# Designing a minibinder for a BadM/Rrf2 family regulator

Our target is a transcriptional regulator of the BadM/Rrf2 family, from Alphaproteobacteria. The site we are looking at lies mainly along a long helix near its C-terminus, together with neighboring helices, loops and the ends of the chain.

Here is the target: MKRNSRLSLALHTLGHMAGAPDKLRTSADIADHAGTNPVVVRRVLGRLREAGLLISEKGHAGGWRLARAPQSITLADVYLALDESLVASVESDDVPSCSVEHALHRRVSSVMKDIEQSLIERLGETTISEVRGLPS

And here is our starting binder, 69 residues long: SVSDFYRFFLRVFDNDKEDDGDGFLSEETLQRFAERAEELLEEEGSERAKKLYEQFENLYDILSILNFN

Folding the sequences together gives this model.
């Protein structure tokens, strides 16, 4: 069973930043702490920057820091920033092979949308300042 | 096939939802979905199978985080 390492990396990193919001951290330092490499870190944190959750600063003393107060960043904000989707895409039009498959797909898609909405609501109840830890 | 996966998903989801425990899918149930989607991916190798596997793997990770916190 695999875990979504991008979400775990993002939450772990932001949780640590919440303890010292003004401290800049390099991609290398973050990668070393998380047991990964700086390329993965830059990719994940770049998404968070695009969503307005992080700021990157250039130069010798450059690095990453929170763009907003930790109490204003929910786990839902992080999840949505990583652009993950639970809704299954419609397969290509070359598979309208029977009405039964289309009905099954529609019902499955509806159930998955309900699940995603419920998860987003629950994720919105916790901020990165409140994260206790991550399963690993 | 994808249709067989959909029938499996709906059958298990209906049974788990009627279990009046948490009112939400269990971590064990999501693990079953992810494992079945992985089998489908190995059988078909299609983009639909890949997306299904990734979606249920992500869902499992999210629920694990919520349960821990």
């Amino acid at each position: 069973m695999k875990r979504n390492s991008r979400l775990s990396l993002a939450l772990h990193t932001l949780g640590h930043m919440a303890g010292a919001p003004d401290k800049l951290r390099t991609s290398a330092d973050i990668a070393d702490h998380a047991g990964t490499n700086p390329v993965v870190v830059r990719r994940v944190l770049g998404r968070l920057r695009e969503a307005g959750l992080l700021i990157s600063e250039k130069g010798h003393a450059g690095g990453w820091r929170l763009a907003r107060a930790p109490q204003s960043i929910t786990l839902a904000d992080v999840y949505l920033a990583l652009d993950e989707s639970l809704v299954a895409s419609v397969e290509s039009d070359d598979v309208p092979s029977c009405s039964v498959e289309h009905a099954l797909h529609r019902r499955v898609s509806s159930v998955m949308k309900d699940i995603e909405q419920s998860l987003i609501e629950r994720l919105g109840e916790t901020t990165i300042s409140e994260v206790r830890g991550l399963p690993s | 096939s994808v249709s067989d996966f959909y029938r499996f998903f709906l059958r298990v989801f209906d049974n788990d939802k009627e279990d009046d425990g948490d009112g939400f899918l269990s971590e064990e149930t999501l693990q079953r979905f992810a494992e079945r989607a992985e089998e489908l991916l190995e059988e078909e190798g299609s983009e639909r199978a890949k997306k299904l596997y990734e979606q249920f793997e992500n869902l499992y990770d999210i629920l694990s985080i919520l349960n821990f916190n």

The binder's first helix lies against the target from L104 to V111, while its third helix runs past target M112 and L119 toward P135. Every structure and outcome you will see is computed, and no affinity has been measured. Each trial mutates the working design, meaning the best binder so far, and is compared with it.

## 1. E57D, L59V and D61N

Together, E57D, L59V and D61N leave us with a weaker predicted binder. All sit in the third helix, where positions 57 and 61 only graze the target's N-terminus. L59 rests on target I115 and L119, and the shorter valine meets L86 instead. That lost reach is a plausible cause, though we cannot separate the mutations.

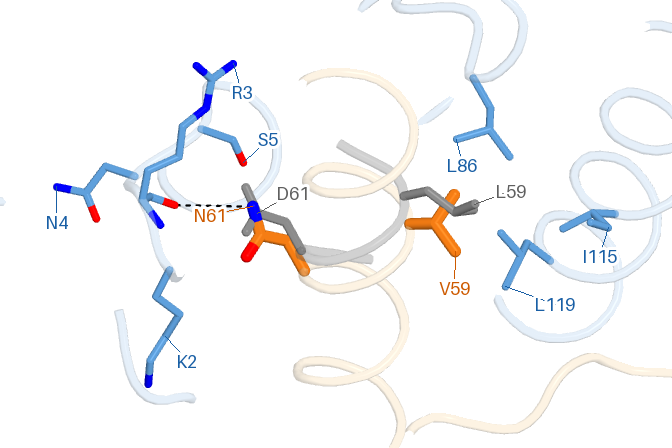
L59V and D61N near target R3, L86, I115 and L119, with old side chains gray, new ones orange and target residues blue. Each close-up shows one of several predicted models, with close polar atoms joined by dashes; the description keeps to bonds found in a majority of the models.

## 2. K51L

For K51L, the model reports essentially unaltered binding. This third-helix lysine only brushes target S89, and leucine finds no steady partner. The salt bridge from binder R48 to target E101 also disappears, apparently at little cost. We keep the lysine.

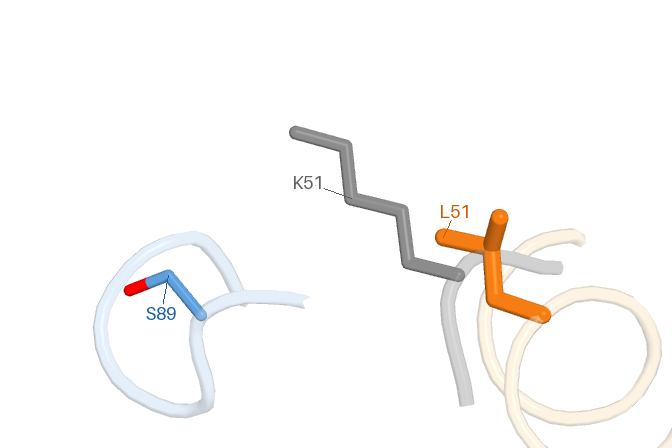
K51L beside target S89.

## 3. V2R

With V2R, predicted binding deteriorates sharply. V2, at the start of the first helix, has no steady target contact, and the arginine variant cannot be placed with confidence. The contacts do not explain this one.

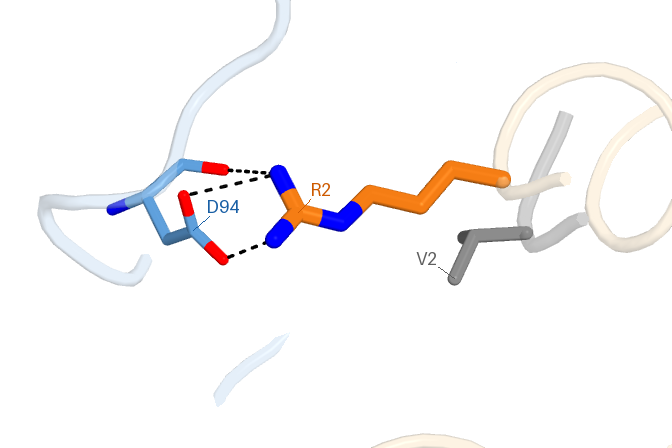
V2R with target D94.

## 4. D61K

The prediction places D61K below the working design. Aspartate skims target R3, N4 and S5, whereas lysine hydrogen-bonds to the backbone of K2. Elsewhere, some packing is gained, but binder Q55 leaves target M112, I65 leaves L7, and the R48 salt bridge opens. A positive charge may sit poorly beside the target's basic N-terminus.

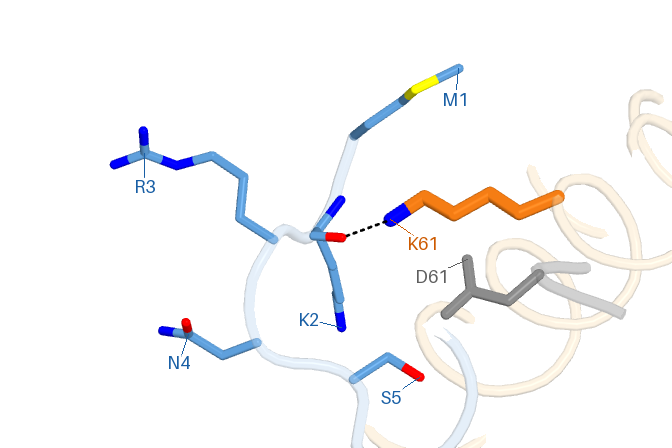
D61K alongside target residues M1 through S5.

## 5. R48Q

Next to the working design, R48Q is predicted to bind about equally well. Glutamine gives up the third helix's salt bridge to target E101 and just grazes D94. Binder R7 now pairs with E101, which may compensate. With no clear gain, R48 stays.

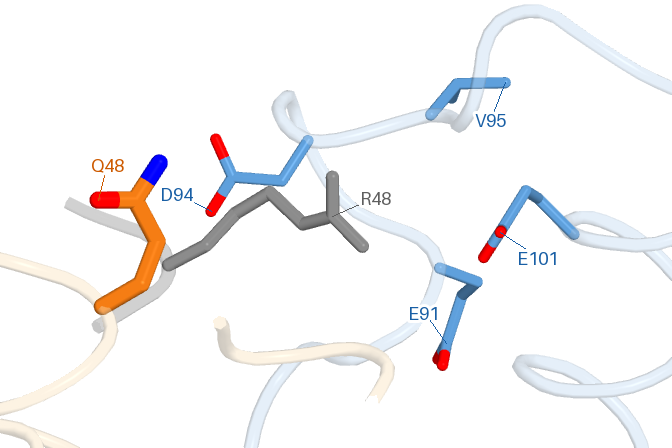
R48Q near target D94 and E101.

## 6. L10Y, L25Q and R48V

L10Y, L25Q and R48V leave the binder far weaker in the prediction. Originally, L10 in the first helix lies on target R107 and V108, L25 in the loop covers I115, and R48 pairs with E101. The variant has no reliable pose. Disturbing the leucines' nonpolar packing could be responsible, but we cannot assign the blame.

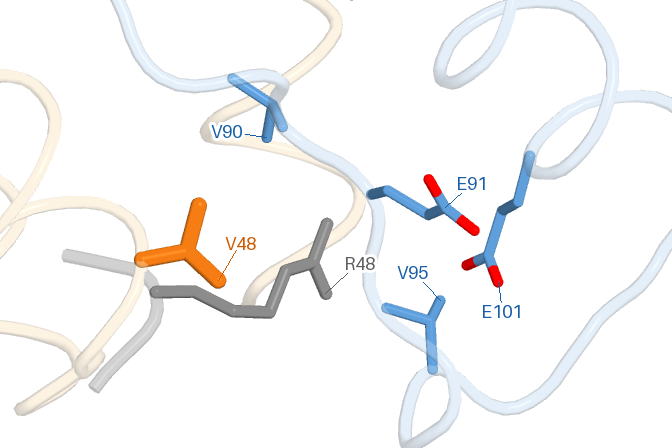
R48V near target V90, E91, V95 and E101.

## 7. L10A

For L10A alone, the model reports severely impaired binding. Alanine hardly reaches target R107 and loses V108, and new contacts elsewhere do not make up for it. We can infer that this spot needs leucine's nonpolar bulk.

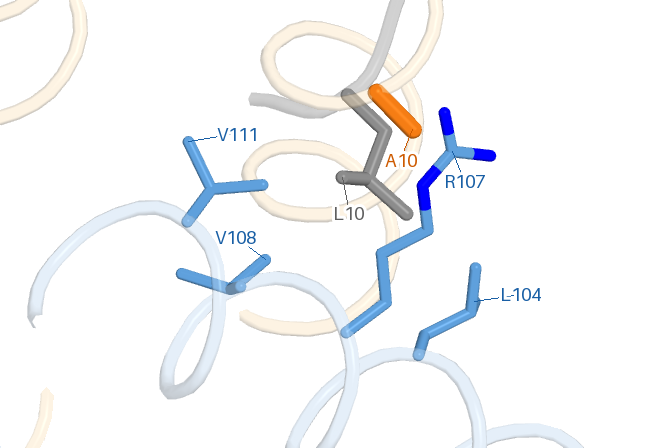
L10A facing target L104, R107, V108 and V111.

## 8. Y53D and I62F

With Y53D and I62F, predicted binding falls steeply. In the third helix, Y53 only brushes target K2, but I62 nestles among Y79, L119 and L123. The model finds no convincing arrangement for the variant. A phenyl ring may overfill that hollow, although Y53D could also contribute.

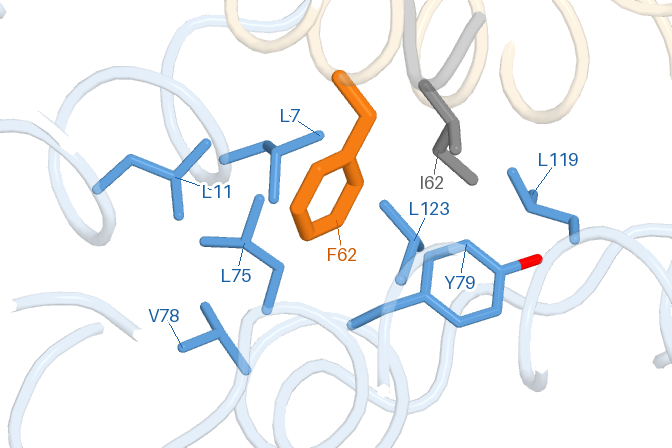
I62F among target L7, L11, Y79, L119 and L123.

## 9. F68W

F68W comes out below the working design in predicted binding. At the end of the third helix, phenylalanine lies along target G133, L134 and P135. Tryptophan shifts to V131 and L134, and binder N69 loses its hydrogen bonds to the backbone of target R132 and G133. The larger ring seems to dislodge its neighbor.

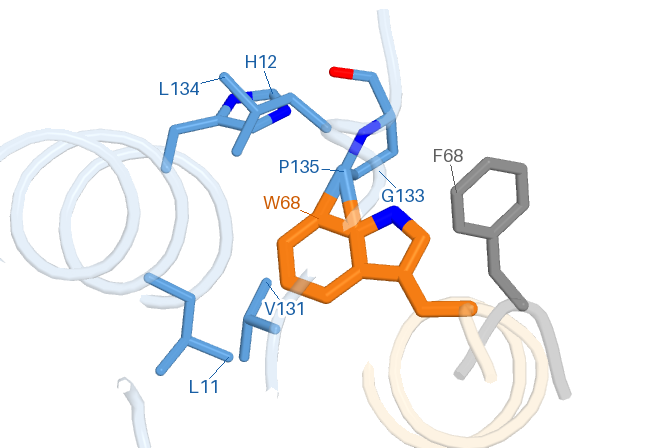
F68W near target V131, G133, L134 and P135.

## 10. G23S, F56L and S64V

Compared with the working design, the G23S, F56L and S64V variant is predicted to bind better. Loop position 23 has no steady target contact before or after. In the third helix, L56 still touches target M112 and V64 still touches P135, while binder F9 gains M112 and L59 gains E116. Valine may suit the nonpolar proline ring better than serine does, but no mutation is isolated here. We carry all three forward.

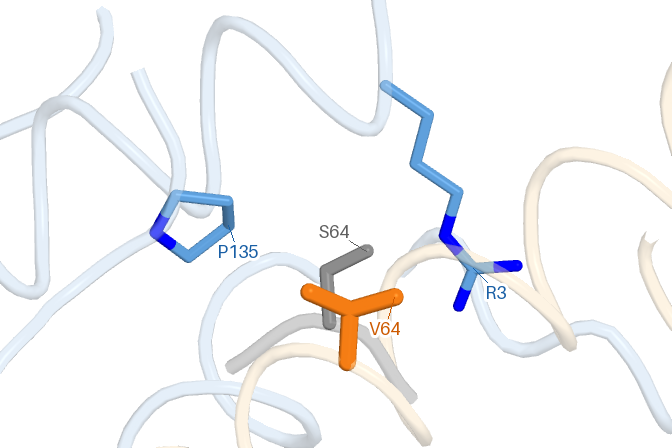
S64V with target R3 and P135.

## 11. N69D

N69D leaves us with a weaker predicted binder. The terminal asparagine touches target V131 and hydrogen-bonds to the backbone of R132 and G133. Aspartate holds none of these, and binder V64 and I65 slip off target P135. Notice that its side chain cannot donate a hydrogen bond, which may be why this end loosens.

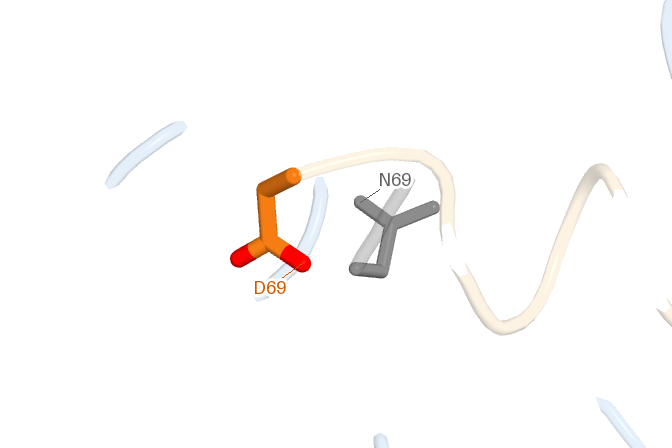
N69D, with the old binder laid onto the new pose and no target residue close enough to draw.

## 12. F9L, F13I and N58E

The model reports impaired binding for F9L, F13I and N58E together. In the first helix, F9 spans target V108, V111 and M112, but leucine has no steady contact; I13 keeps the phenylalanine's contact with V111. In the third helix, N58 only skims the target, whereas glutamate pairs with R3 and rests on L86. The lost aromatic packing may outweigh that new salt bridge.

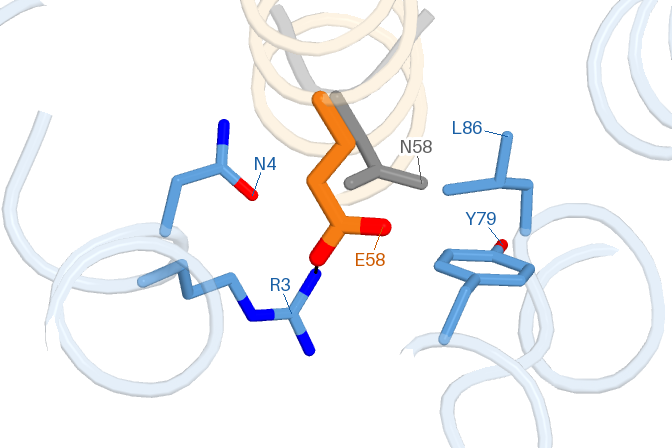
N58E near target R3, N4, Y79 and L86.

## 13. L10H

With L10H, predicted binding deteriorates greatly. Histidine touches target R107 and even hydrogen-bonds to it, but lets go of V108. As with alanine, the result suggests that nonpolar contact with that valine is what matters.

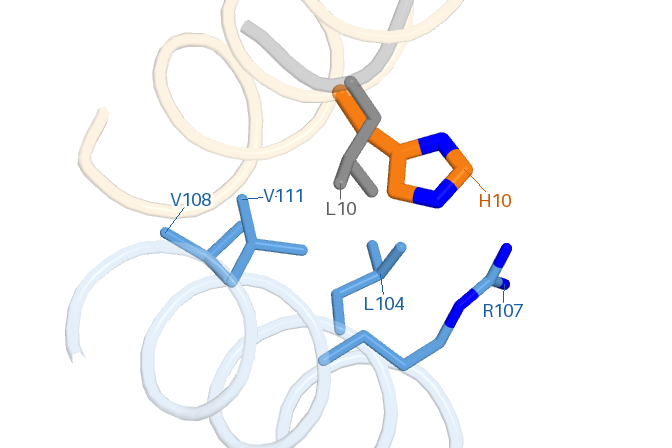
L10H facing target L104, R107, V108 and V111.

## 14. F9L and N58Q

The prediction puts F9L with N58Q far below the working design. Glutamine settles on target L86, which asparagine only grazes. L9 keeps V108 but loses V111 and M112, and the hydrogen bonds from binder S3 to target E101 and from Y6 to H105 vanish. Both F9L variants fare poorly, which points toward the ring, though neither tests it alone.

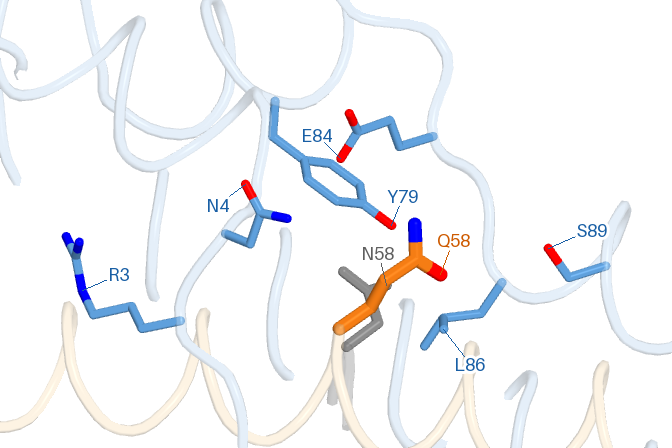
N58Q near target R3, N4, Y79 and L86.

## 15. F68M and N69F

Next to the working design, F68M with N69F is expected to bind worse. Methionine merely brushes target L134, giving up the ring's hold on G133 through P135. F69 trades asparagine's backbone hydrogen bonds for packing against target L75, T126, V131 and L134, while binder V64 and I65 leave P135. The added nonpolar contact apparently cannot replace the original fit.

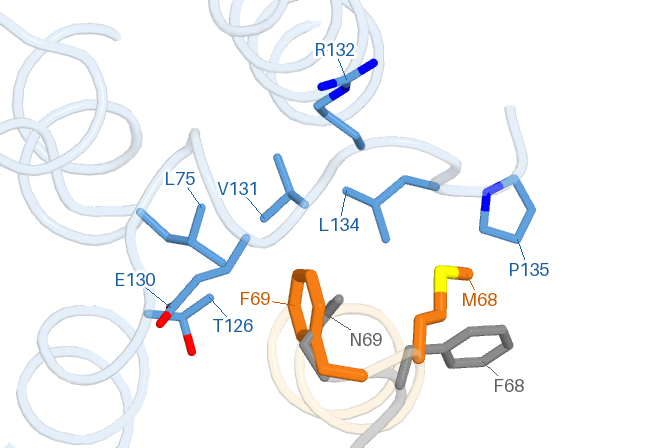
N69F and F68M near target L75, T126, V131, L134 and P135.

## 16. E47R and L59F

E47R and L59F give us a stronger predicted binder. In the third helix, E47 has no steady partner, while arginine grazes target S92 and D94, where a positive charge may be welcome. F59 gives up leucine's contact with L86 but stays on M112, I115, E116 and L119, perhaps covering them more fully. Either mutation could be helping, and both join the working design.

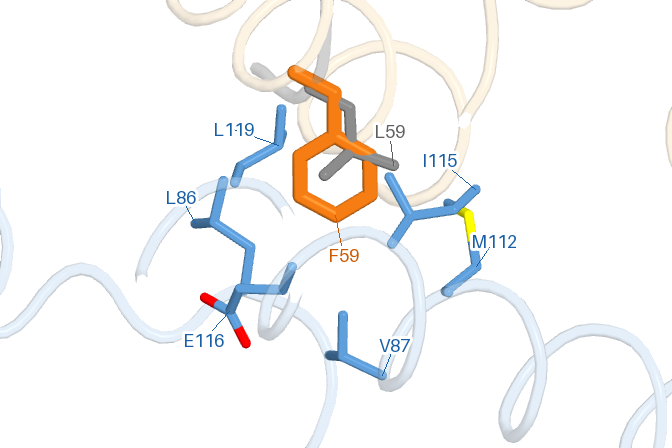
L59F near target L86, M112, I115, E116 and L119.

## 17. N58L

For N58L, the model reports improved binding. In the working design, asparagine hydrogen-bonds to target N4 and touches L86. Leucine drops that bond and packs against both Y79 and L86. Here we have a single mutation, and it suggests this patch prefers a nonpolar partner. We keep it.

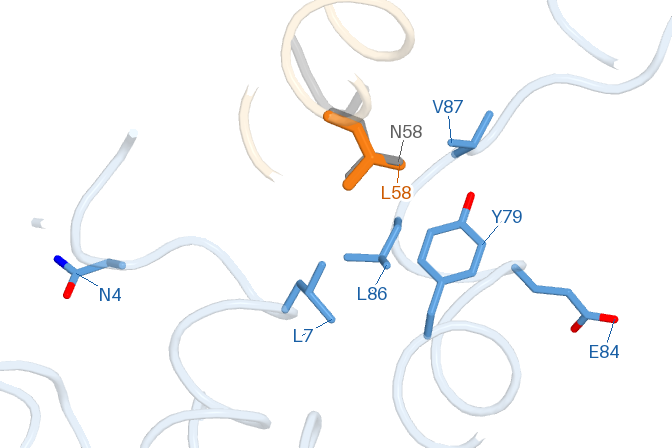
N58L near target N4, Y79 and L86.

## 18. F24A

With F24A, predicted binding drops dramatically. This loop phenylalanine lies on target S118 and R122, and alanine reaches neither. Despite some new contacts, binder F13 also loses target V111, L25 loses I115, and L56 loses M112. The ring probably helps seat the surrounding interface.

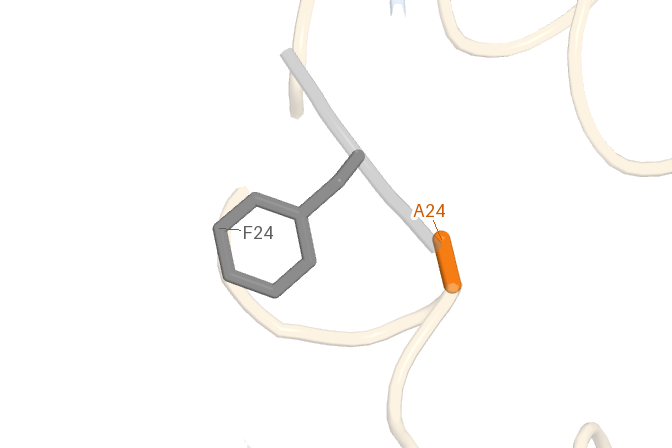
F24A, with the old binder laid onto the new pose and no target residue near enough to show.

## 19. Y6W

Y6W lands far below the working design in predicted binding. Tyrosine, in the first helix, packs against target L104, H105 and V108 and hydrogen-bonds to H105. Tryptophan keeps L104 and V108 and reaches V90, but loses H105 entirely, while binder F9 comes off V108. Both tyrosine's shape and its hydroxyl may matter.

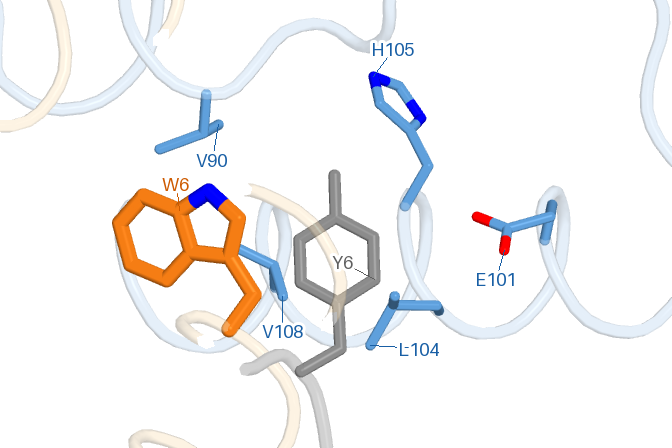
Y6W among target V90, L104, H105 and V108.

## What this target wants

Our best design comes from trial 17 and carries G23S, E47R, F56L, N58L, L59F and S64V. It is predicted to bind far better than the starting binder, with a confidently modelled interface.

Here is its sequence: SVSDFYRFFLRVFDNDKEDDGDSFLSEETLQRFAERAEELLEEEGSRRAKKLYEQLELFYDILVILNFN

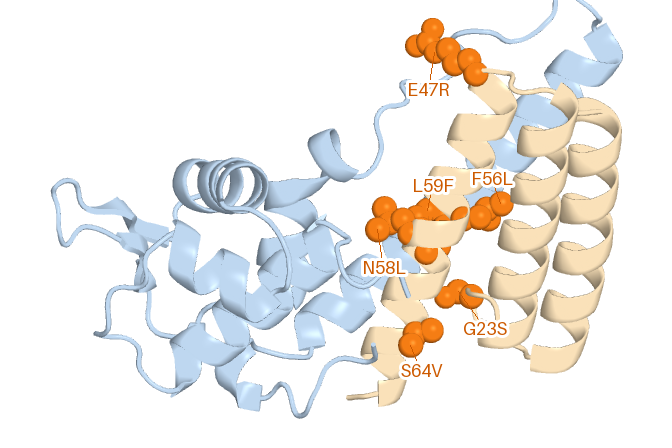
The whole final complex, with the target pale blue, the binder pale orange and side chains that differ from the start as orange spheres.

The predictions favor well-fitted, largely nonpolar packing along the target's long helix. In the binder's first helix, that means tyrosine at 6 for target H105, leucine at 10 for R107 and V108, and probably phenylalanine at 9. In the loop, it means phenylalanine at 24, against target S118 and R122.

In the third helix, they favor leucine at 58 against target Y79 and L86. F59, I62 and V64 also make nonpolar contacts, and R47 pairs with target D93 in the final model, though none is tested alone. At the binder's end, the preference is for F68 against the target's tail and N69 bonded to its backbone.

Positions 48 and 51 tolerate the substitutions tried singly there. The predictions argue against shrinking L10 or F24, enlarging Y6 or F68 to tryptophan, and placing arginine at 2, lysine at 61 or aspartate at 69. They also warn us against giving up good packing for a new hydrogen bond or salt bridge.